A phenylalanine on a helix of the tyrosine recombinase XerD from Phocaeicola plebeius marked one side of the site studied here, lying against an arginine and a tyrosine from the CDR3 of a nanobody binder. All structures and binding outcomes described here were computed, not measured.

Target sequence: MKYVSFKLWTTEKYLYKDGYAIWLVVRKEGKRKAFSVGLYAYPHQWDENTELFVTDKRVSGLHPDRKHLNEWLTQKKAEIIRIMSKFEDEKIDWTINQFEDVFFNYSKKGES

Starting nanobody: DVQLVESGGGLVQAGGSLRVSCAASGRTSNIAAIGWFRQAPGKEREFVAAITWVGGSTYYADSVKGRFTISRDSAKNTVYLQMNSLKPEDTAVYYCAAARYFRGGGPFDEGNYNYWGQGTQVTVSS

A model of the two together, with the target as the first chain:
């Protein structure tokens, strides 16, 4: 995904009982916005390259719900790609706020 | 849009237990968490507990830790708050609320919650 990533932020401020918060980070044209999506991981449970929970059974202490969380993440990544494709197809010079509205607050007139 | 309906409030004696429920409906995808907040007469609304929607992580105000338990029934899109060892100071209107995401503050900050139920009254008598 060109404009969007899921990042584990390992500052102590974002450490909770189930690990550090995972953030949806959106970047466009020198602007950036980040949203905590209610997912948490310790560093050994998260793969920063794939942006998914580690599933390699050789790793100790894997997230117990990793398969379901990865399904959720895969669905959200596909949804983000569809949103970005729609902006491009309609030639919309979108803003991060417009992406935020579409992805999180989807309630546009005439849709339900 | 997400619609939230609380139920299960009532009158209970100090030391007793009560379970309140929050049924979520509508567009429940992309919810980060459901939280419970409470407001006693003449006081500001305060955080009680939260559960993350997909991950199931739980958070509690210090004043309720060890007495209250938040849980989710994944089959029913319903969040429960089990309240044990109730005290008169727990008397309040209990609101459930939904957050699409967190900015600062995490699950504790009511400013992260965009959708609110109508509230259910919990009264704890001496």
């Amino acid at each position: 995904m060109k404009y969007v990533s899921f990042k584990l932020w390992t500052t102590e401020k974002y450490l909770y009982k189930d690990g550090y918060a995972i953030w949806l980070v959106v970047r466009k044209e020198g602007k950036r916005k980040a949203f905590s999506v209610g997912l948490y991981a310790y560093p050994h449970q998260w793969d920063e390259n794939t942006e998914l929970f580690v599933t390699d059974k050789r790793v100790s202490g894997l997230h117990p719900d990793r398969k379901h969380l990865n399904e959720w993440l895969t669905q959200k990544k596909a949804e983000i790609i569809r949103i970005m494709s729609k902006f491009e197809d309609e030639k919309i010079d979108w803003t991060i706020n417009q992406f935020e509205d579409v992805f999180f607050n989807y309630s546009k007139k005439g849709e339900s | 849009d997400v619609q939230l309906v609380e139920s299960g409030g009532g009158l209970v004696q100090a030391g007793g237990s009560l379970r309140v429920s929050c049924a979520a409906s509508g567009r429940t995808s992309n919810i980060a968490a459901i939280g419970w907040f409470r407001q006693a007469p003449g006081k500001e609304r305060e955080f009680v507990a939260a559960i993350t929607w997909v991950g199931g992580s739980t958070y509690y105000a210090d004043s309720v830790k060890g007495r209250f338990t938040i849980s989710r029934d994944s089959a029913k899109n319903t969040v429960y708050l089990q309240m044990n060892s109730l005290k008169p100071e727990d008397t309040a209107v209990y609101y459930c609320a939904a957050a699409r995401y967190f900015r600062g503050g995490g699950p504790f900050d009511e400013g992260n919650y965009n959708y609110w139920g109508q509230g259910t009254q919990v009264t704890v008598s001496s």

Residues are numbered sequentially along each chain, without an antibody numbering scheme. Each round began from the running best, initially the starting nanobody.

Round 1 tested Y101R in CDR3. The tyrosine lay against target F35, E100 and F104 and hydrogen-bonded to E100. Against the running best, the variant lost heavily on predicted affinity. No reliable pose emerged. Arginine could in principle pair with E100, but it was probably a poor replacement for a ring beside the target's phenylalanines.

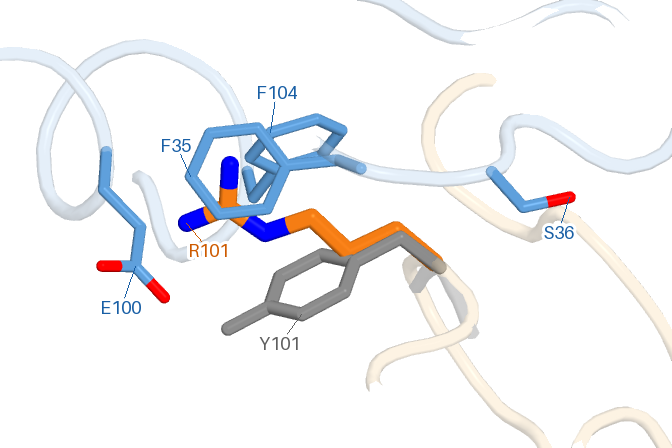
Y101R near target F35, E100 and F104, with the old side chain gray, the new one orange and the target's residues blue. Each close-up shows one of several predicted models, with close polar atoms joined by dashes; the description keeps to bonds found in a majority of the models.

Round 2 tested G106F, at a CDR3 glycine that only grazed target Y16. Predicted recognition of the target was much poorer. The variant could not be placed with confidence, perhaps because a large hydrophobic ring did not fit there.

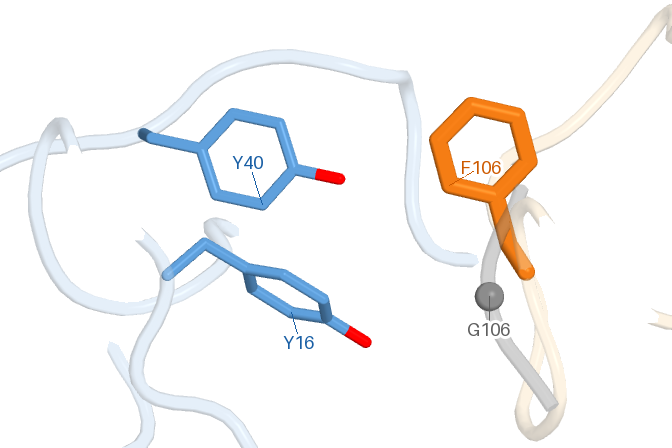
G106F beside target Y16 and Y40.

Round 3 made the substitution N30S in CDR1. The asparagine hydrogen-bonded to target K76, E79 and the F103 backbone, and rested against K76 and F103. The outcome for modelled binding was a steep decline, with no dependable pose. Serine is polar too, but was probably too short to bridge these helical residues.

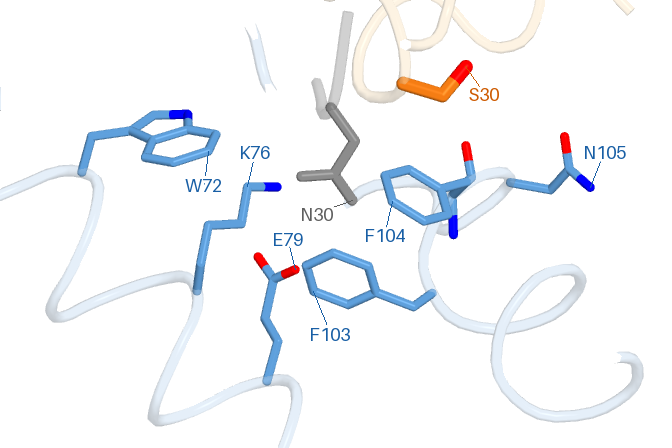
N30S near target K76, E79 and F103.

Round 4 tested T58D in CDR2, where threonine hydrogen-bonded to target K17 through both backbone and side chain. Once T58D was in the sequence, predicted affinity was higher. Aspartate kept the backbone bond and formed a salt bridge with K17, so charge pairing with this loop lysine was the likely benefit. T58D joined the running best.

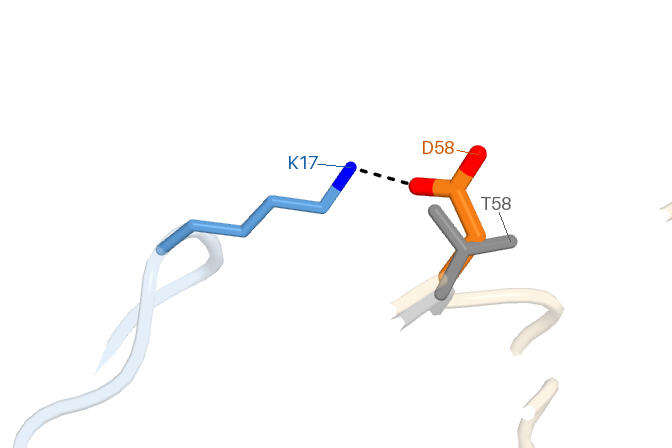
T58D beside target K17.

Round 5 tested P107Y, at a CDR3 proline that sat against target Y16. The variant lost to the running best by a wide margin on predicted affinity. Its position on the target was uncertain. The compact proline may have held the loop in a shape that tyrosine could not maintain.

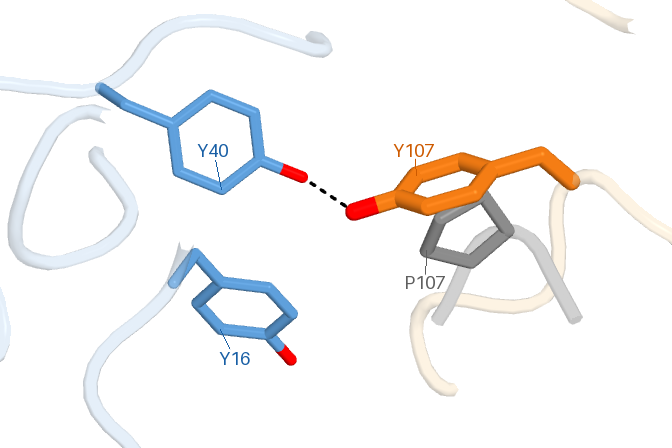
P107Y near target Y16 and Y40.

Round 6 combined N30I and D58E. Binder N30 hydrogen-bonded to target K76 and the F103 backbone and touched F103 and F104, while D58 paired with K17. Modelled recognition was far poorer, and no convincing pose was found. Isoleucine lacks the amide's bonding groups and glutamate moves the charge outward, but their effects could not be separated.

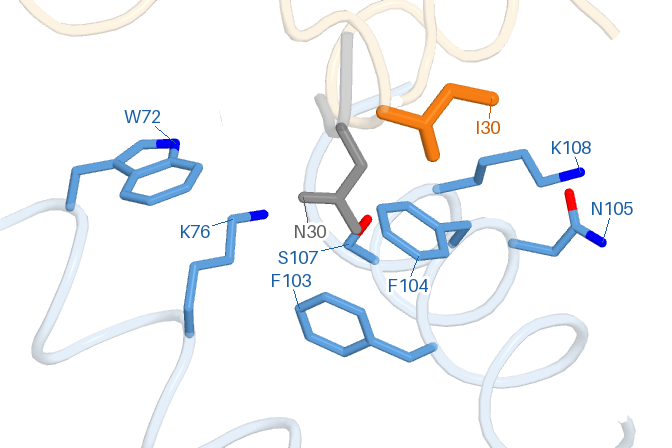
N30I near target K76, F103 and F104.

Round 7 introduced F102D in CDR3. The phenylalanine leaned on target S36, and the two backbones shared a hydrogen bond. The outcome for predicted binding was a sharp decline. No trustworthy pose remained, possibly because a charge was costly to bury against this strand.

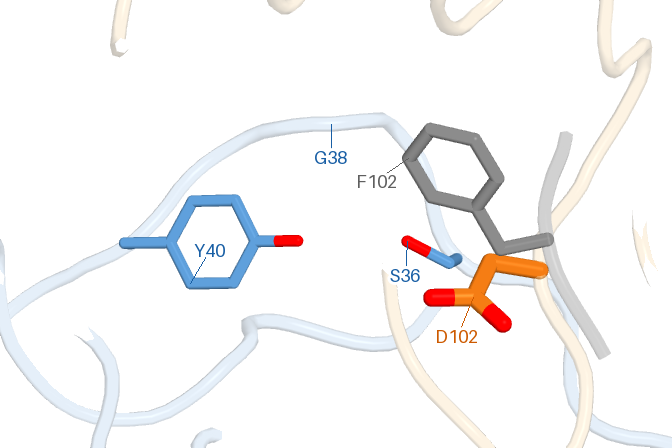
F102D near target S36, G38 and Y40.

Round 8 tested G55P, at a CDR2 glycine in faint contact with target L39 and L69. With G55P in the sequence, expected affinity was much lower and the pose was unresolved. Such light contacts did not explain the result, though proline may have forbidden a backbone turn that glycine allowed.

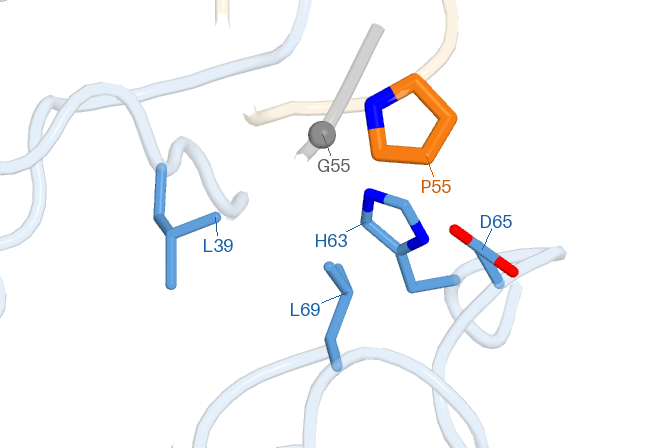
G55P near target L39, D65 and L69.

Round 9 paired S29R with D58Y. S29, in CDR1, brushed target K76 and S107, and D58 held its salt bridge and backbone bond to K17. Against the running best, the pair lost badly on computed affinity. R29 formed a salt bridge with target E79 but came close to the positive K76, and binder R27 gained contact with target S107. Y58 merely rested on K17. Charge repulsion, the lost bonds to K17 or both could have been responsible.

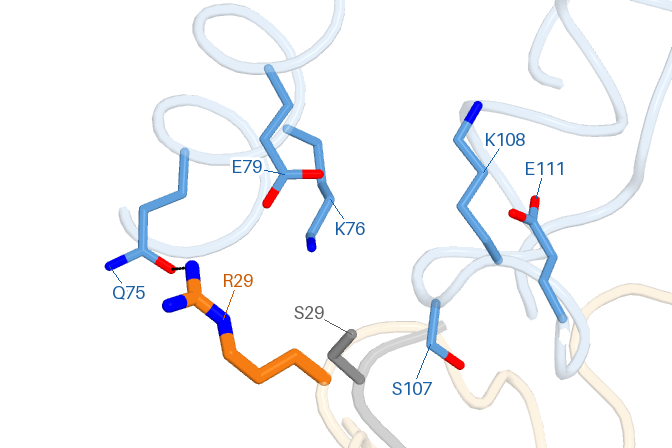
S29R near target K76, E79 and S107.

Round 10 tested F102W, again replacing the phenylalanine that lay on target S36 and bonded to its backbone. Predicted recognition was much poorer, with no settled pose. Tryptophan preserved the aromatic character, so its extra bulk was the likelier problem.

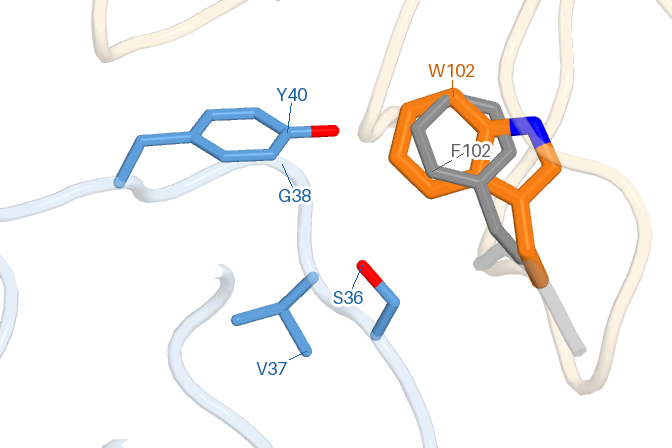
F102W near target S36, V37 and G38.

Round 11 combined Y59W in CDR2 with F102M. Y59 rested on target Y16, and F102 still lay along S36. The outcome for predicted binding was an improvement. W59 reached both Y16 and Y40, while M102 kept the backbone bond to S36 without the ring's packing. New backbone hydrogen bonds also ran from binder S29 to target K76 and from binder G105 to target Y40. A broader ring at 59 and a flexible, uncharged side chain at 102 may both have helped, but neither was tested alone. Both were carried forward.

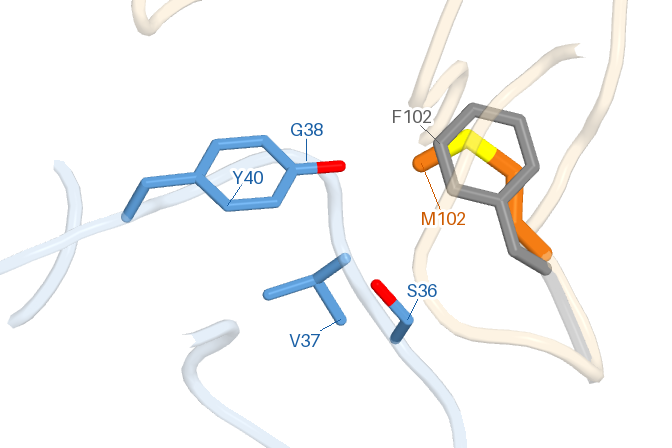
F102M near target S36, V37 and Y40.

Round 12 combined Y101I and G105P in CDR3. Y101 contacted target F35, E100 and F104, with a hydrogen bond to E100, and the G105 backbone bonded to Y40. Once both were in the sequence, predicted affinity was lower. I101 kept the packing but lost the hydrogen bond, while P105 kept the Y40 bond and touched target Y14, Y16 and W23. Binder M102 gained contact with S36 and R103 a salt bridge with E100. However, the bond from S29 to target K76 disappeared, as did the packing of A32 on V37 and R100 on F104. The losses apparently outweighed the gains, though neither substitution could be singled out.

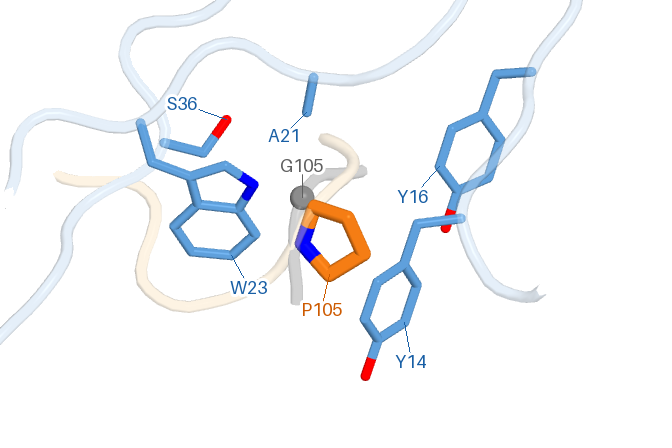
G105P near target Y14, Y16 and W23.

Round 13 tested G106D, at a glycine whose backbone now hydrogen-bonded to target Y16. Against the running best, the variant won on predicted affinity. D106 both hydrogen-bonded to Y16 and lay against it. A short polar side chain seemed to suit this tyrosine where phenylalanine had not, although the two were tried in different backgrounds. G106D was kept.

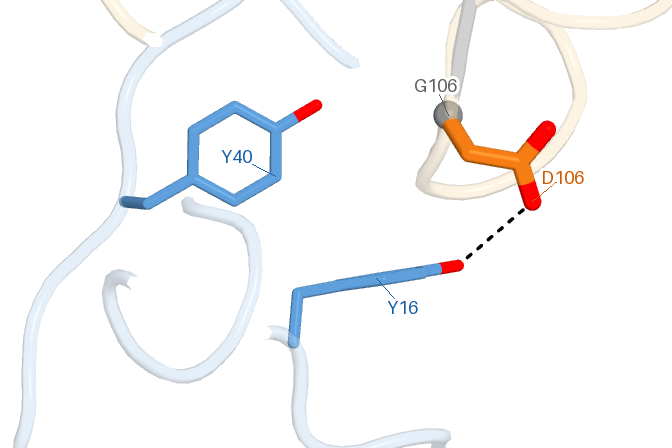
G106D beside target Y16 and Y40.

Round 14 paired N30Y with G105F. N30 bonded to target K76 and the F103 backbone and touched F104, while the G105 backbone bonded to Y40. Computed recognition was far poorer, and no credible pose emerged. Either new ring could have crowded the interface.

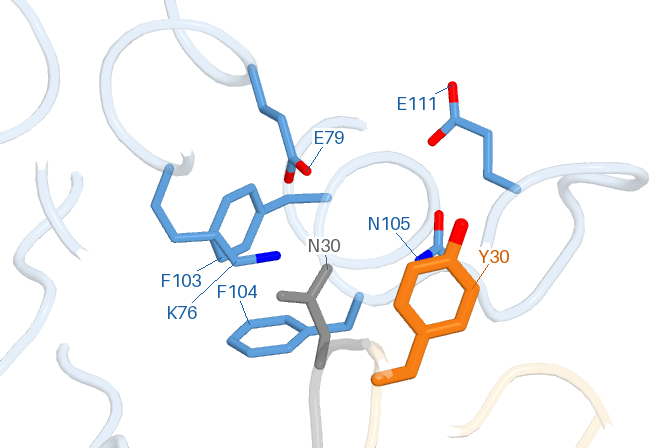
N30Y near target K76, F103 and F104.

Round 15 made the single substitution G105V, at the glycine bonded to target Y40. The outcome for modelled binding was a large decline, without a secure pose. Valine's branched side chain may have disturbed the loop shape that presented this backbone to Y40.

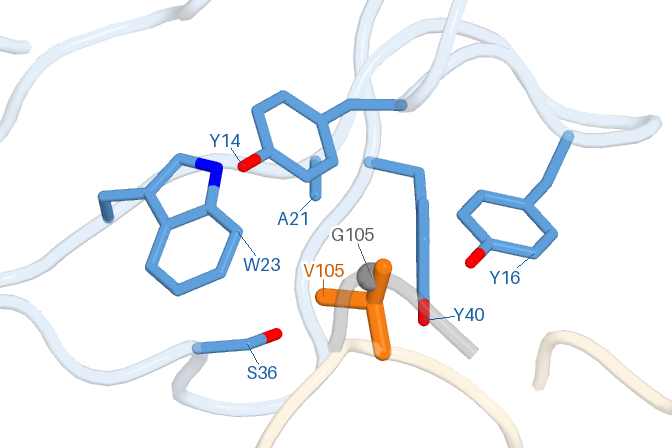
G105V near target Y16, W23 and Y40.

Round 16 combined N30I and Y101H. N30 bonded to target K76 and F103, and Y101 lay against F35 and F104 while bonding to E100. With both in place, expected affinity was much lower and the binder's placement was doubtful. Isoleucine could not make the amide's bonds, and histidine may have been too short to replace tyrosine. Either could have accounted for the loss.

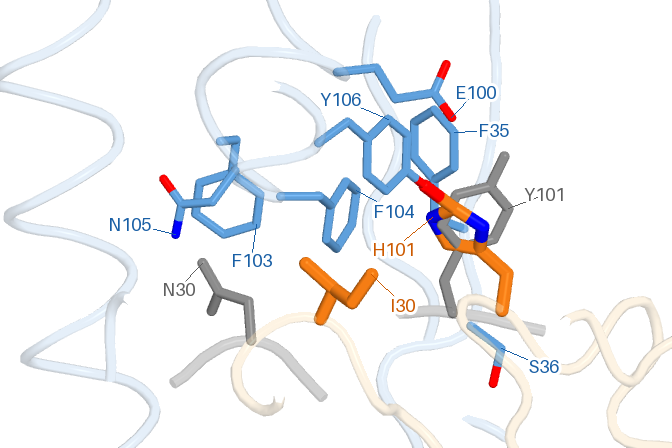
Y101H and N30I near target F35, E100, F103 and F104.

Round 17 tested G104S with G105D in CDR3. G104 lightly touched target W23 and S36, and G105 bonded to Y40. The variant fell far behind the running best on predicted affinity and had no reliable pose. Replacing adjacent glycines may have restricted the loop, or the new charge may have been unwelcome.

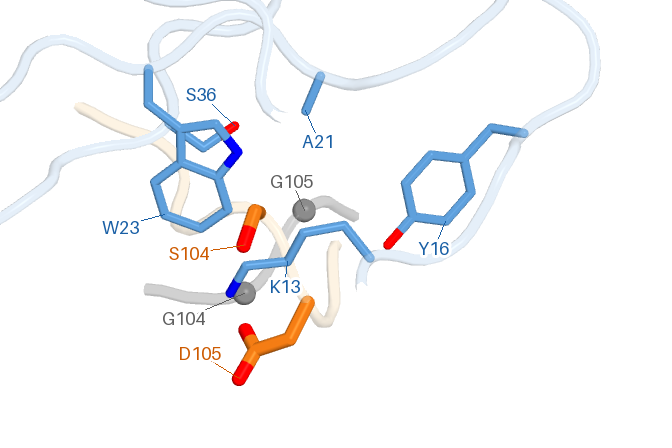
G104S and G105D near target Y16, W23 and S36.

Round 18 combined R100A and Y101E. Binder R100 lay on target F104 and bonded to its backbone, while Y101 contacted F35, E100 and F104. Modelled recognition was much poorer, and the pose could not be established. Together the substitutions probably uncovered F104 and put a negative charge near target E100.

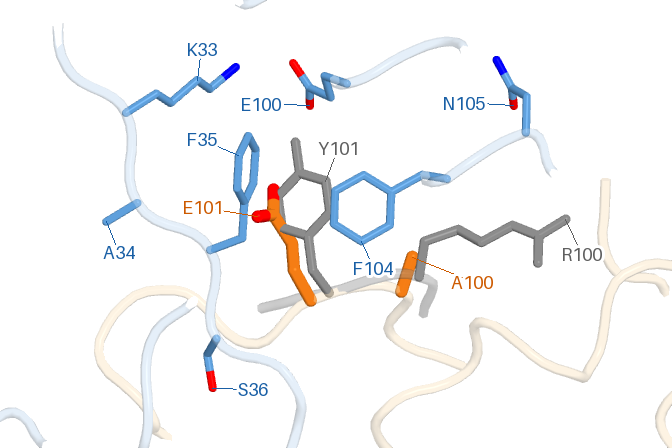
R100A and Y101E near target F35, E100 and F104.

Round 19 introduced S57V in CDR2, where serine hydrogen-bonded to target D18 and touched Y40. Predicted binding was essentially unchanged. Valine lay against both D18 and Y40, and this packing perhaps offset the lost hydrogen bond. The running best retained serine.

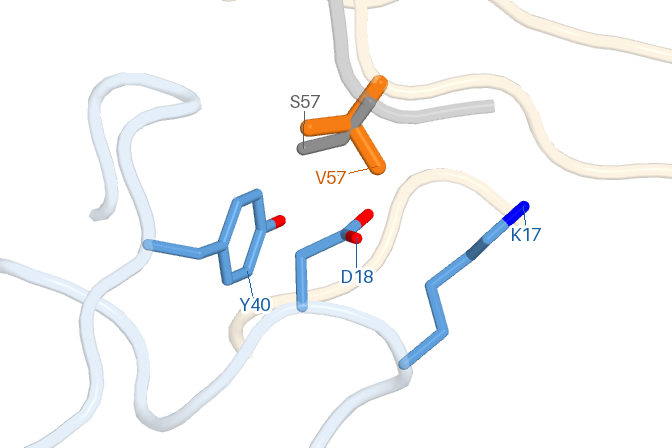
S57V near target K17, D18 and Y40.

The best design overall was the one from round 13, carrying T58D, Y59W, F102M and G106D. Its predicted binding was far better than that of the starting nanobody, and its interface was modelled with confidence.

Final nanobody: DVQLVESGGGLVQAGGSLRVSCAASGRTSNIAAIGWFRQAPGKEREFVAAITWVGGSDWYADSVKGRFTISRDSAKNTVYLQMNSLKPEDTAVYYCAAARYMRGGDPFDEGNYNYWGQGTQVTVSS

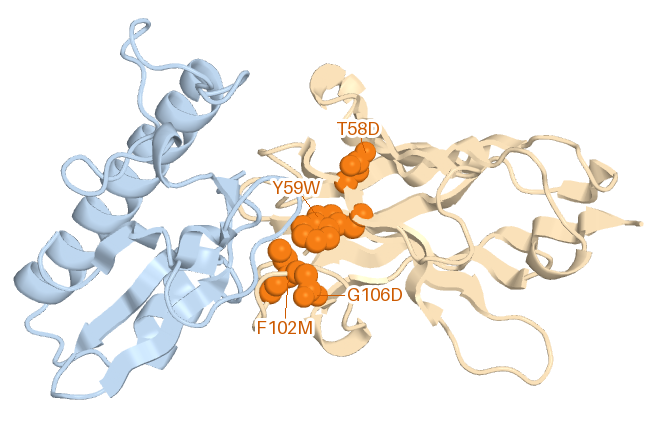
The final complex, with the target pale blue, the binder pale orange and the side chains that differ from the start shown as orange spheres.

On the helical side of this target, the predictions favored asparagine at binder position 30, bonding to K76 and the F103 backbone, and tyrosine at 101, lying against F35 and F104 while bonding to E100. Arginine at 100 also covered F104, although it was never changed alone. Along the target's strand, they favored a backbone bond from position 102 to S36, supported by methionine or phenylalanine but not by aspartate or tryptophan.

The predicted gains clustered around target Y16, K17 and Y40. They favored aspartate at binder position 58 for K17, aspartate at 106 for Y16, and tryptophan at 59 across Y16 and Y40, the last tested only alongside M102. Position 57 accepted serine or valine. The models argued against large rings at 106 and 107, proline at 55 and replacing glycine at 105, and suggested caution with a positive charge near target K76.